A nanobody against a streptococcal DUF4325 protein, swap by swap

A tyrosine on a loop is the landmark of this site, its broad ring lying a few residues along from a threonine, a leucine and an isoleucine. It belongs to a DUF4325 domain-containing protein from Streptococcus, and the sequence used here may be just one domain of that protein.

The target: MKRIELEFEDKTLIGLYGRSFGINVFDKQVKNEAKDESKVILVFPRYIETVGSSFAQGLLSEDLERFGYEYVRNKYQIVSETKGFEKQFWRGFVNE

The starting binder, a 117-residue nanobody: DVQLVESGGGVVQPGGSLRLSCVASGYTSSIAVIGWYRQAPGKEREKVAHIFIDGRIRYADSAKGRFTISRDESKNTVYLQMNSLRPEDTAAYYCRAQSDTDPNSYWGQGTLVTVSS

Structure prediction before any mutation:
């Protein structure tokens, strides 16, 4: 099980939005560390208090397109100090 | 695009109150979070208070108990009620919004608050 602590250059950010931003974060911070892992914990920093569906979908889009929703939901665990963050992260995946 | 215009700044004595307004226009339905930052001369810009589209509110420690953020959706306006003002609250106050569809942030031009005797 691999633990990846995500970081963002702009510390004034409160929320993560945009599909392209999600794709970029995966490519830079997740892809190489996650490629041989069956379980990955993605830890979001405390200053990030909300996440948009487009960002979440972009972040996991490569694995989603290759392996489908069930694989992605089982591989990735979302961790944050913000109450309800995990539910927000997965919300966009439920409606598709 | 979203445009933000702040107002309500001014000069006030310690212990006084001010109410800042931030009027949003343009593609305001894309706003996922909106709130206030401040920057004192020679210092870094810091978070003050934010309100999320789902109604959650967050305050910086320096603002808790003295400042109140609120929103009037019918007017696309966010307010910061500042009470018990101190000289340390002297700063340019900026409204900021983040869009839910892209990584862009939108900033107002700022309104100056001066707290001095």
């Amino acid at each position: 099980m691999k633990r990846i602590e995500l970081e963002f250059e702009d510390k004034t950010l409160i929320g993560l939005y945009g599909r392209s931003f999600g794709i970029n974060v995966f490519d830079k911070q997740v892809k190489n560390e996650a490629k041989d892992e069956s379980k990955v914990i993605l830890v979001f920093p405390r200053y990030i208090e909300t996440v948009g569906s487009s960002f979440a979908q972009g972040l996991l889009s490569e694995d989603l397109e290759r392996f489908g929703y069930e694989y992605v939901r089982n591989k990735y665990q979302i961790v944050s100090e913000t109450k309800g963050f995990e539910k927000q992260f997965w919300r966009g995946f439920v409606n598709e | 695009d979203v445009q933000l215009v702040e107002s309500g700044g001014g000069v006030v004595q310690p212990g006084g109150s001010l109410r800042l307004s931030c009027v949003a226009s343009g593609y305001t339905s894309s706003i996922a979070v909106i709130g206030w930052y401040r920057q004192a001369p020679g210092k870094e810009r810091e978070k003050v208070a934010h309100i999320f589209i789902d109604g959650r509110i967050r305050y910086a420690d320096s603002a808790k108990g003295r400042f109140t953020i609120s929103r009037d959706e019918s007017k696309n306006t966010v307010y910061l009620q500042m009470n018990s003002l101190r000289p340390e609250d002297t700063a340019a106050y900026y409204c900021r919004a983040q869009s839910d569809t892209d990584p862009n942030s939108y900033w107002g031009q700022g309104t100056l608050v001066t707290v001095s005797s």

Every structure and outcome below is a model's prediction, plausible but untested by experiment. Residues are numbered sequentially along each chain, without an antibody numbering scheme.

At the start, the binder's CDR1 and CDR3 loops meet target Y17, CDR2 reaches target I14, E49 and T50, and framework residues lie against target T12, L13 and I14. Each step makes one swap or a pair of swaps in the current lead, the best design so far, and is compared with it.

Step 1 is A32->F in the binder's CDR1, where the alanine rests against target Y17. The swap is computed to be unfavorable. The model cannot place this variant with confidence, perhaps because a phenyl ring needs more room than a methyl group leaves.

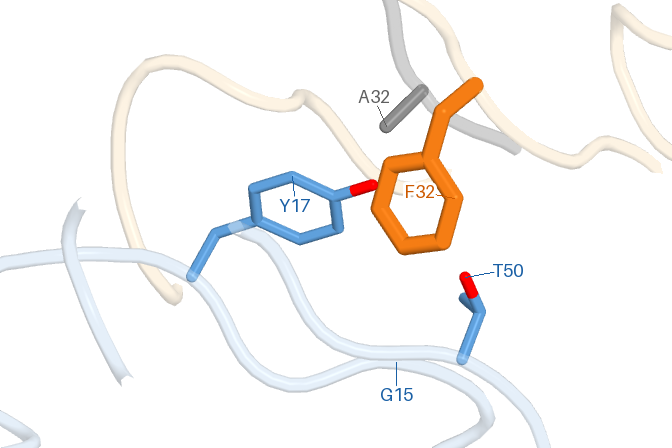
A32->F near target G15, Y17 and T50, with the old side chain gray, the new one orange and target residues blue. These views use one predicted model apiece and draw its polar contacts as dashes; some don't hold up in repeat predictions, and the text doesn't count them.

Step 2 tries D102->R in CDR3, replacing an aspartate that only grazes target Y17 and G18. This is expected to hurt. No dependable binding arrangement emerges, so it is unclear whether the extra length or the reversed charge is responsible.

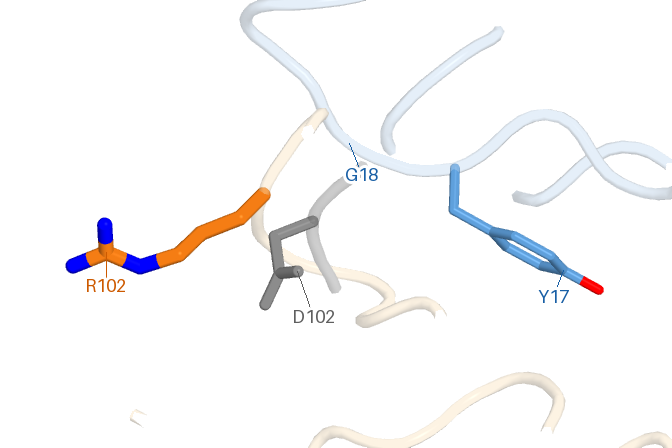
D102->R beside target Y17 and G18.

Step 3 makes H50->Y in CDR2, where the histidine leans on target I14. The result is predicted to be advantageous, and it becomes the current lead. Tyrosine keeps the I14 contact while also touching target E49 and hydrogen bonding to it. The likely gain is that one side chain now offers a ring to a hydrophobic neighbor and a hydroxyl to an acidic one.

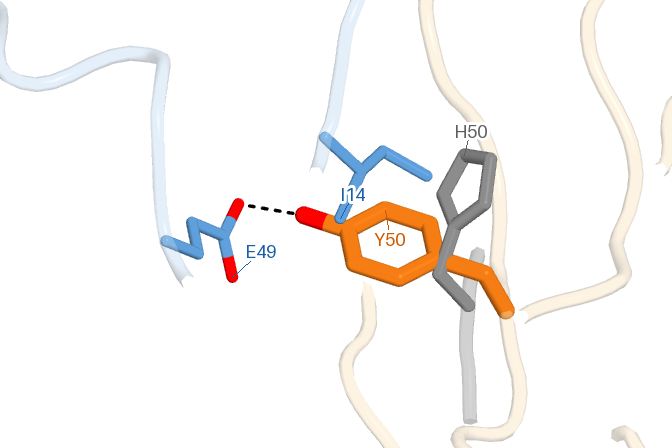
H50->Y with target I14 and E49.

Step 4 is R96->D in CDR3. The arginine forms a salt bridge with target D10, hydrogen bonds to both the backbone and side chain of T12, and lies against T12 and L13. By the model, the variant is far less likely to bind. It has no reliable placement, which makes chemical sense: aspartate is short, cannot donate those hydrogen bonds and would probably repel D10.

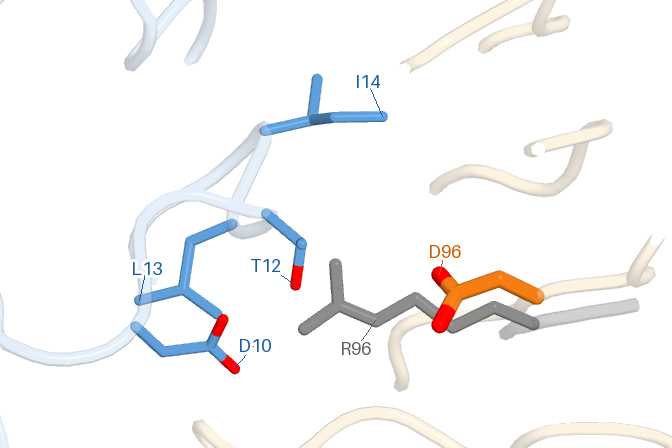
R96->D among target D10, T12, L13 and I14.

Step 5 tests S105->H, at a CDR3 serine that just brushes target L13. The swap is predicted to be very damaging. The model finds no convincing complex, which hints that a lightly touching residue may still have little space around it.

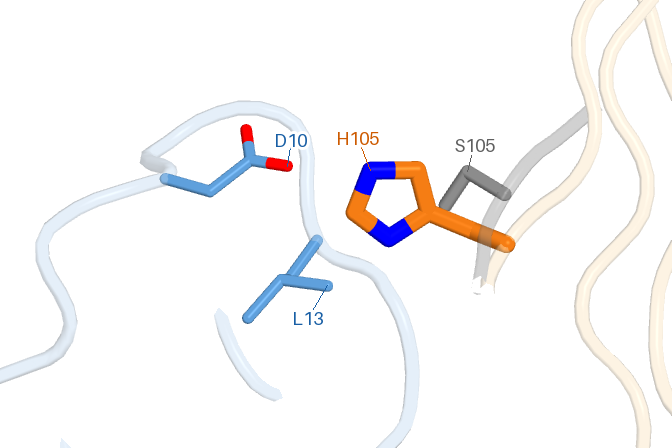
S105->H near target D10 and L13.

Step 6 pairs R56->Y in CDR2 with Q98->Y in CDR3. In the current lead, R56 skims target T50 and Q88, while Q98 hydrogen bonds to the backbone of target I14 and G15 and sits against Y17. Together the swaps are computed to be strongly unfavorable. The binder's position becomes uncertain. Losing the glutamine's bonds is a plausible cause, but the two swaps cannot be separated here.

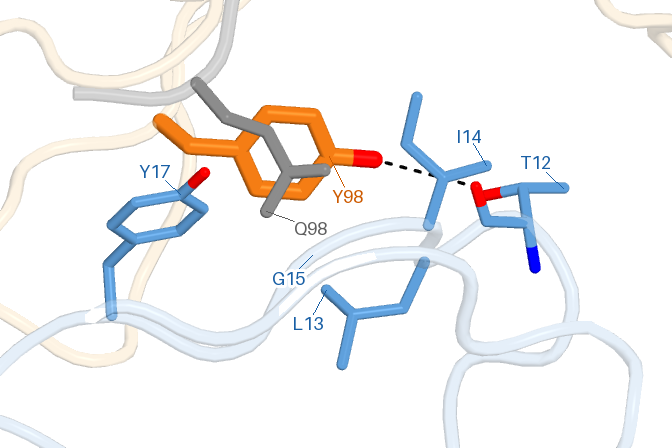
Q98->Y with target T12, L13, I14, G15 and Y17.

Step 7 changes that same backbone-binding glutamine alone, with Q98->K. This is predicted to diminish binding sharply, and no trustworthy arrangement is found. A glutamine amide can both donate and accept hydrogen bonds, and neither lysine nor tyrosine is likely to copy its fit to the target's backbone.

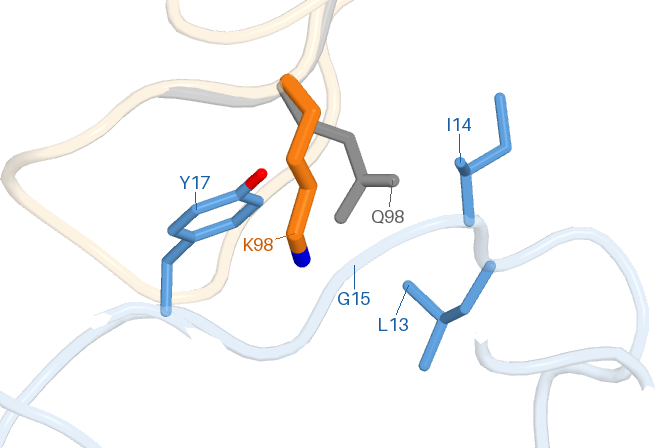
Q98->K, overlaid on the earlier design's pose, with target L13, I14, G15 and Y17.

Step 8 returns to the binder serine at the edge of target L13 with S105->Y. The swap is expected to hurt badly. An aromatic ring can pair well with leucine, but the model cannot settle on a complex, possibly because this ring does not fit.

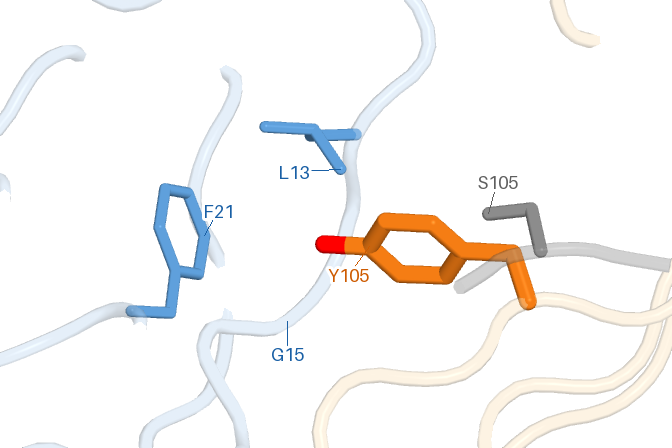
S105->Y near target L13, G15 and F21.

Step 9 tries S105->F at the same light contact with target L13. The computed effect is highly unfavorable, again without a credible placement. Phenylalanine lacks tyrosine's hydroxyl, so that group is unlikely to have been the problem, and bulk is the simpler explanation.

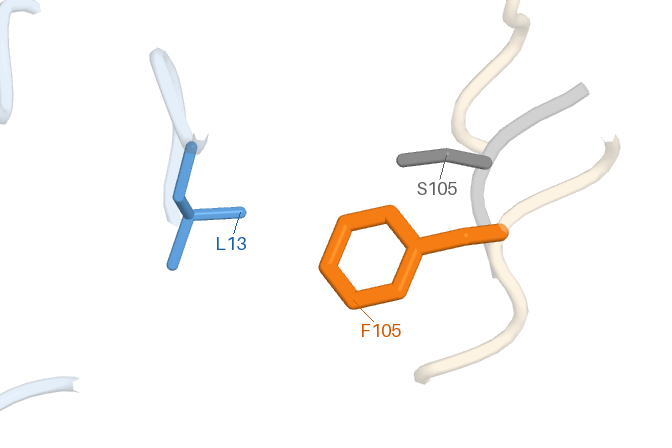
S105->F beside target L13.

Step 10 makes I53->R in CDR2, where the isoleucine has no consistent contact with the target. The variant is more likely to bind, by the model, and takes over as the current lead. The arginine finds no steady partner either, and binder Y37 loses a contact with target I14. The contacts do not explain this gain.

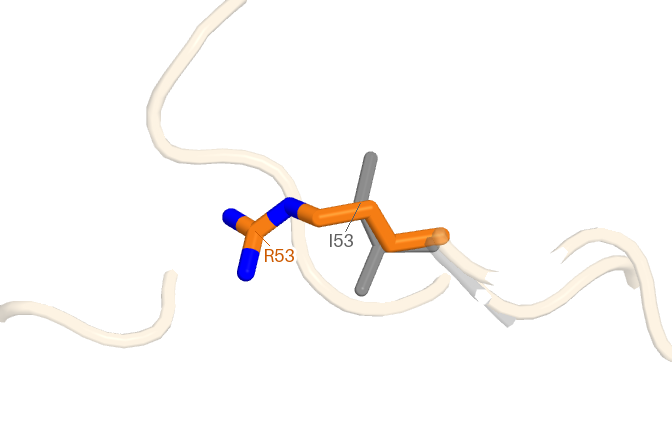
I53->R, with no target residue close enough to be drawn.

Step 11 combines Y50->I with D102->F. Binder Y50 touches target I14 and hydrogen bonds to E49, while D102 is at the fringe of target Y17. The pair is predicted to be severely damaging, and the model is unsure where the binder sits. Isoleucine cannot make the E49 bond and phenylalanine adds bulk to CDR3, so either or both could be responsible.

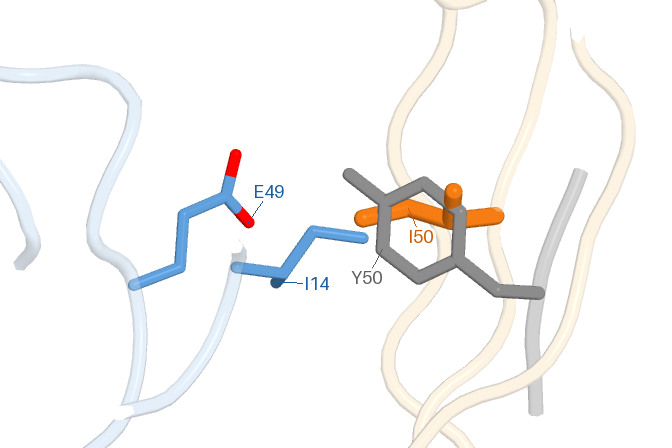
Y50->I with target I14 and E49.

Step 12 couples Y50->H, at the tyrosine spanning target I14 and E49, with S99->P, at a CDR3 serine that scarcely meets target Y17. The model rates this variant much less likely to bind. Histidine keeps I14 but loses E49, and proline stays marginal to Y17. Undoing step 3 probably accounts for some of the loss, and proline's rigid backbone may add to it.

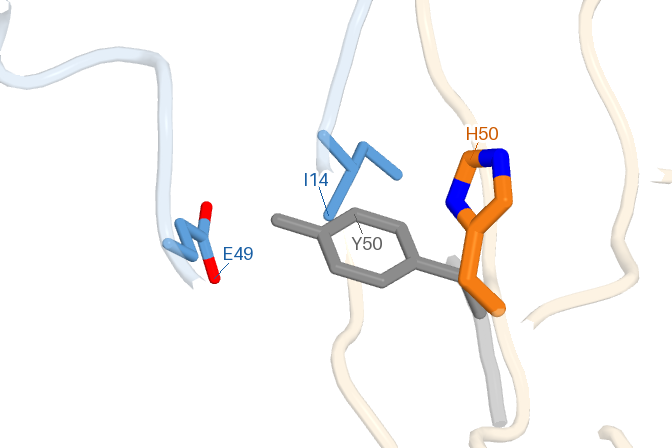
Y50->H with target I14 and E49.

Step 13 puts a long, charged side chain in place of the serine grazing target L13, with S105->R. Predicted binding is greatly diminished. Yet the arginine lies against target D10 and L13 and forms a salt bridge with D10, while binder R96 loses its L13 contact. It may be crowding R96, which suggests that a new salt bridge need not pay for the space it takes.

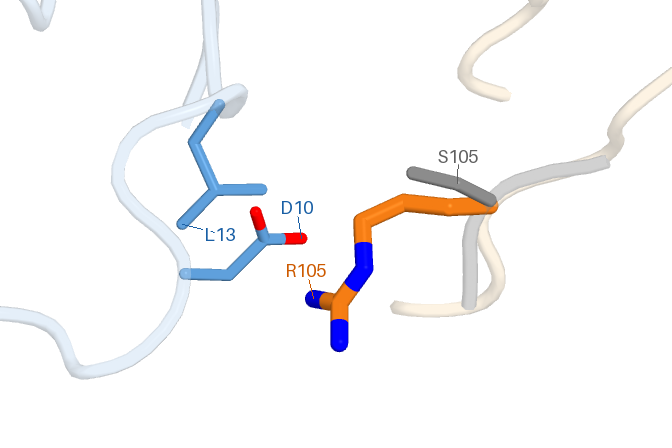
S105->R with target D10 and L13.

Step 14 is R96->I, replacing the binder arginine that holds target D10 and T12 and touches L13. This is computed to be very unfavorable. Isoleucine hardly reaches T12, and although binder W107 now touches that threonine, binder K47 loses its hold on target T12, L13 and I14. With both an acidic and a neutral replacement faring poorly, the arginine's reach and polar bonds appear central.

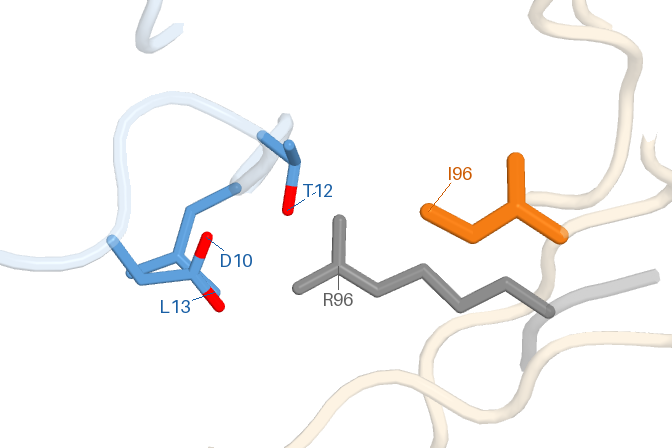
R96->I near target D10, T12 and L13.

Step 15 enlarges two binder residues with A32->L and Y50->W. The alanine touches target Y17, and the tyrosine touches I14 and bonds to E49. The combination is expected to hurt considerably. Leucine still meets Y17 and tryptophan still meets I14 and E49, but the E49 hydrogen bond is gone. Elsewhere, binder D102 gains a hydrogen bond to target S20 and binder R96 slips off L13. The missing E49 bond and crowding at position 32 are both possible causes.

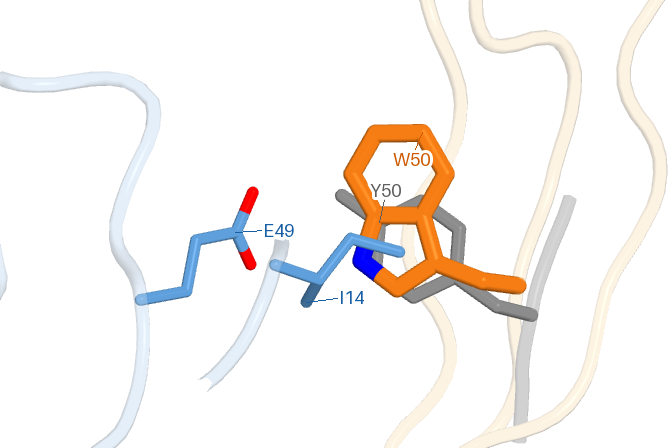
Y50->W with target I14 and E49.

Step 16 tries S99->W at the binder serine on the margin of target Y17. The swap is predicted to diminish binding. For all its size, tryptophan still only skims Y17, so it adds no evident grip, and the contacts leave the loss unexplained.

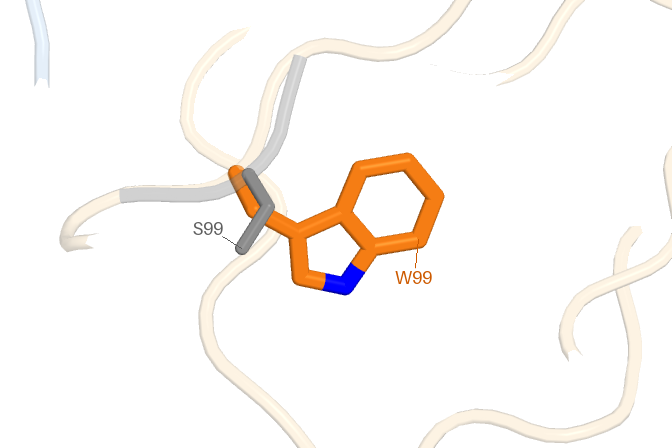
S99->W, with no target residue near enough to be drawn.

Step 17 changes neighbors in CDR3 with D102->N and P103->E. The aspartate lightly touches target Y17, and the proline rests on target F21. The pair is predicted to boost binding and gives a new current lead. Asparagine grazes Y17 and G18, glutamate keeps the F21 contact, and binder D100 eases away from Y17. Removing proline frees a backbone NH and may let the loop settle better, though neither swap can be credited alone.

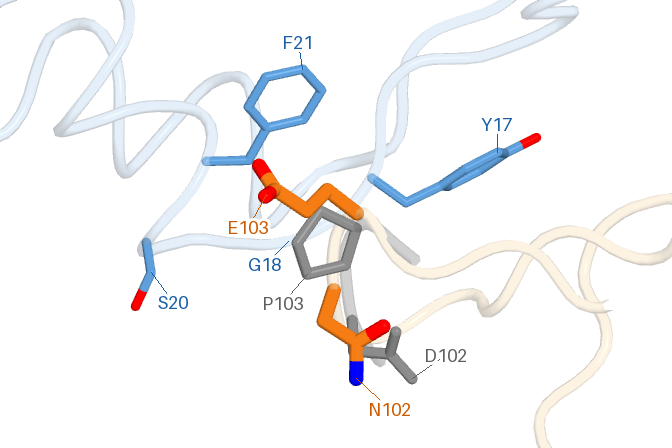
P103->E and D102->N with target Y17, G18, S20 and F21.

Step 18 makes S99->E and D100->L. Both binder residues now barely reach target Y17, and D100 also brushes G18. These swaps are expected to help, and both enter the current lead. Leucine settles against Y17, glutamate remains peripheral, and binder R96 gives up its L13 contact. A hydrophobic side chain on the tyrosine ring is an appealing explanation, but the leucine is not tested by itself.

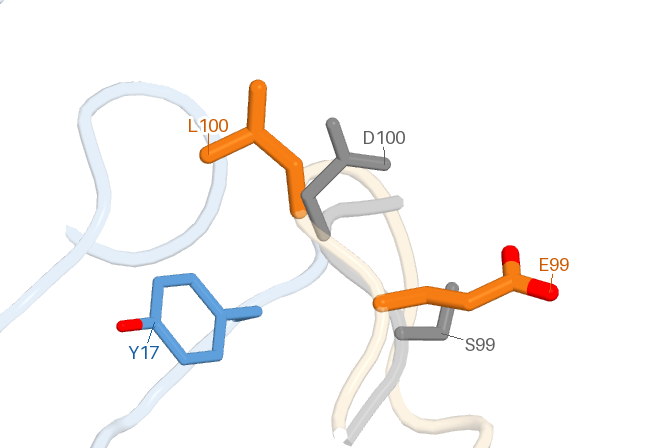
D100->L and S99->E beside target Y17.

Step 19 is R58->P in CDR2. This arginine forms a salt bridge with target E49 in the starting design but by now only grazes it. The change is computed to be unfavorable. Proline also grazes E49, and binder R96 regains its L13 contact. Those contacts say little about the loss, which may come from backbone strain or from removing a positive charge near E49.

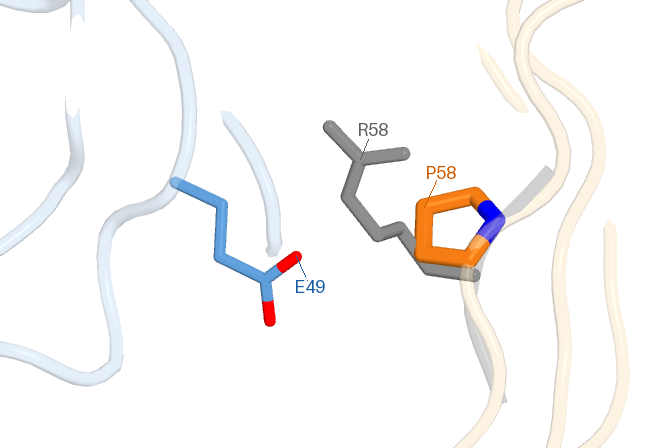
R58->P near target E49.

The best design overall is the one from step 18, carrying H50->Y, I53->R, S99->E, D100->L, D102->N and P103->E. It is predicted to be far more likely to bind than the start, and the model is confident in its interface, which includes a backbone-to-backbone hydrogen bond between binder E103 and target Y17.

Its sequence: DVQLVESGGGVVQPGGSLRLSCVASGYTSSIAVIGWYRQAPGKEREKVAYIFRDGRIRYADSAKGRFTISRDESKNTVYLQMNSLRPEDTAAYYCRAQELTNENSYWGQGTLVTVSS

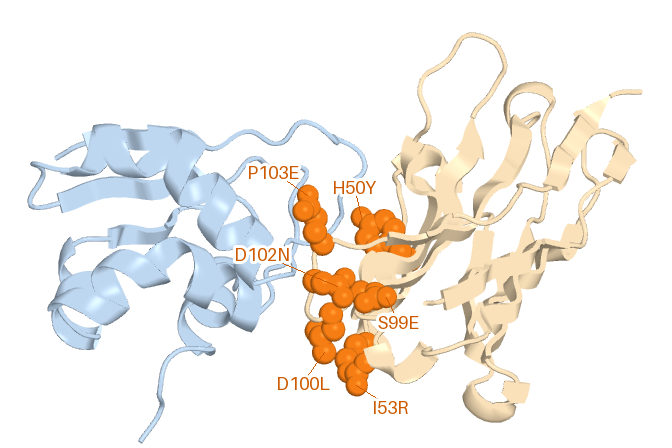
The whole final complex, with the target pale blue, the binder pale orange and side chains that differ from the start shown as orange spheres.

The predictions favor a binder that grips the target loop from D10 to Y17 with well-placed polar groups. Keep the long, positive R96 for target D10 and T12, and the amide of Q98 for the backbone of I14 and G15. Binder Y37 and K47 also bond to this loop's backbone, though neither is varied here. At binder position 50, the favored side chain is tyrosine, which covers target I14 and hydrogen bonds to E49, with binder V33 and F52 also lying against I14.

Around target Y17 and F21, the model prefers a small A32 and the CDR3 combination of E99, L100, N102 and E103, with the caveat that those swaps arrive in pairs. It also favors R53, for no visible reason. The predictions argue against replacing R96 or Q98, giving up the bond from Y50 to E49, putting proline at binder position 58, or adding large side chains at 32 and 102 or tryptophan at 99. They also favor keeping binder S105 small: it hardly touches the target, yet every larger residue tried there is computed to be much worse.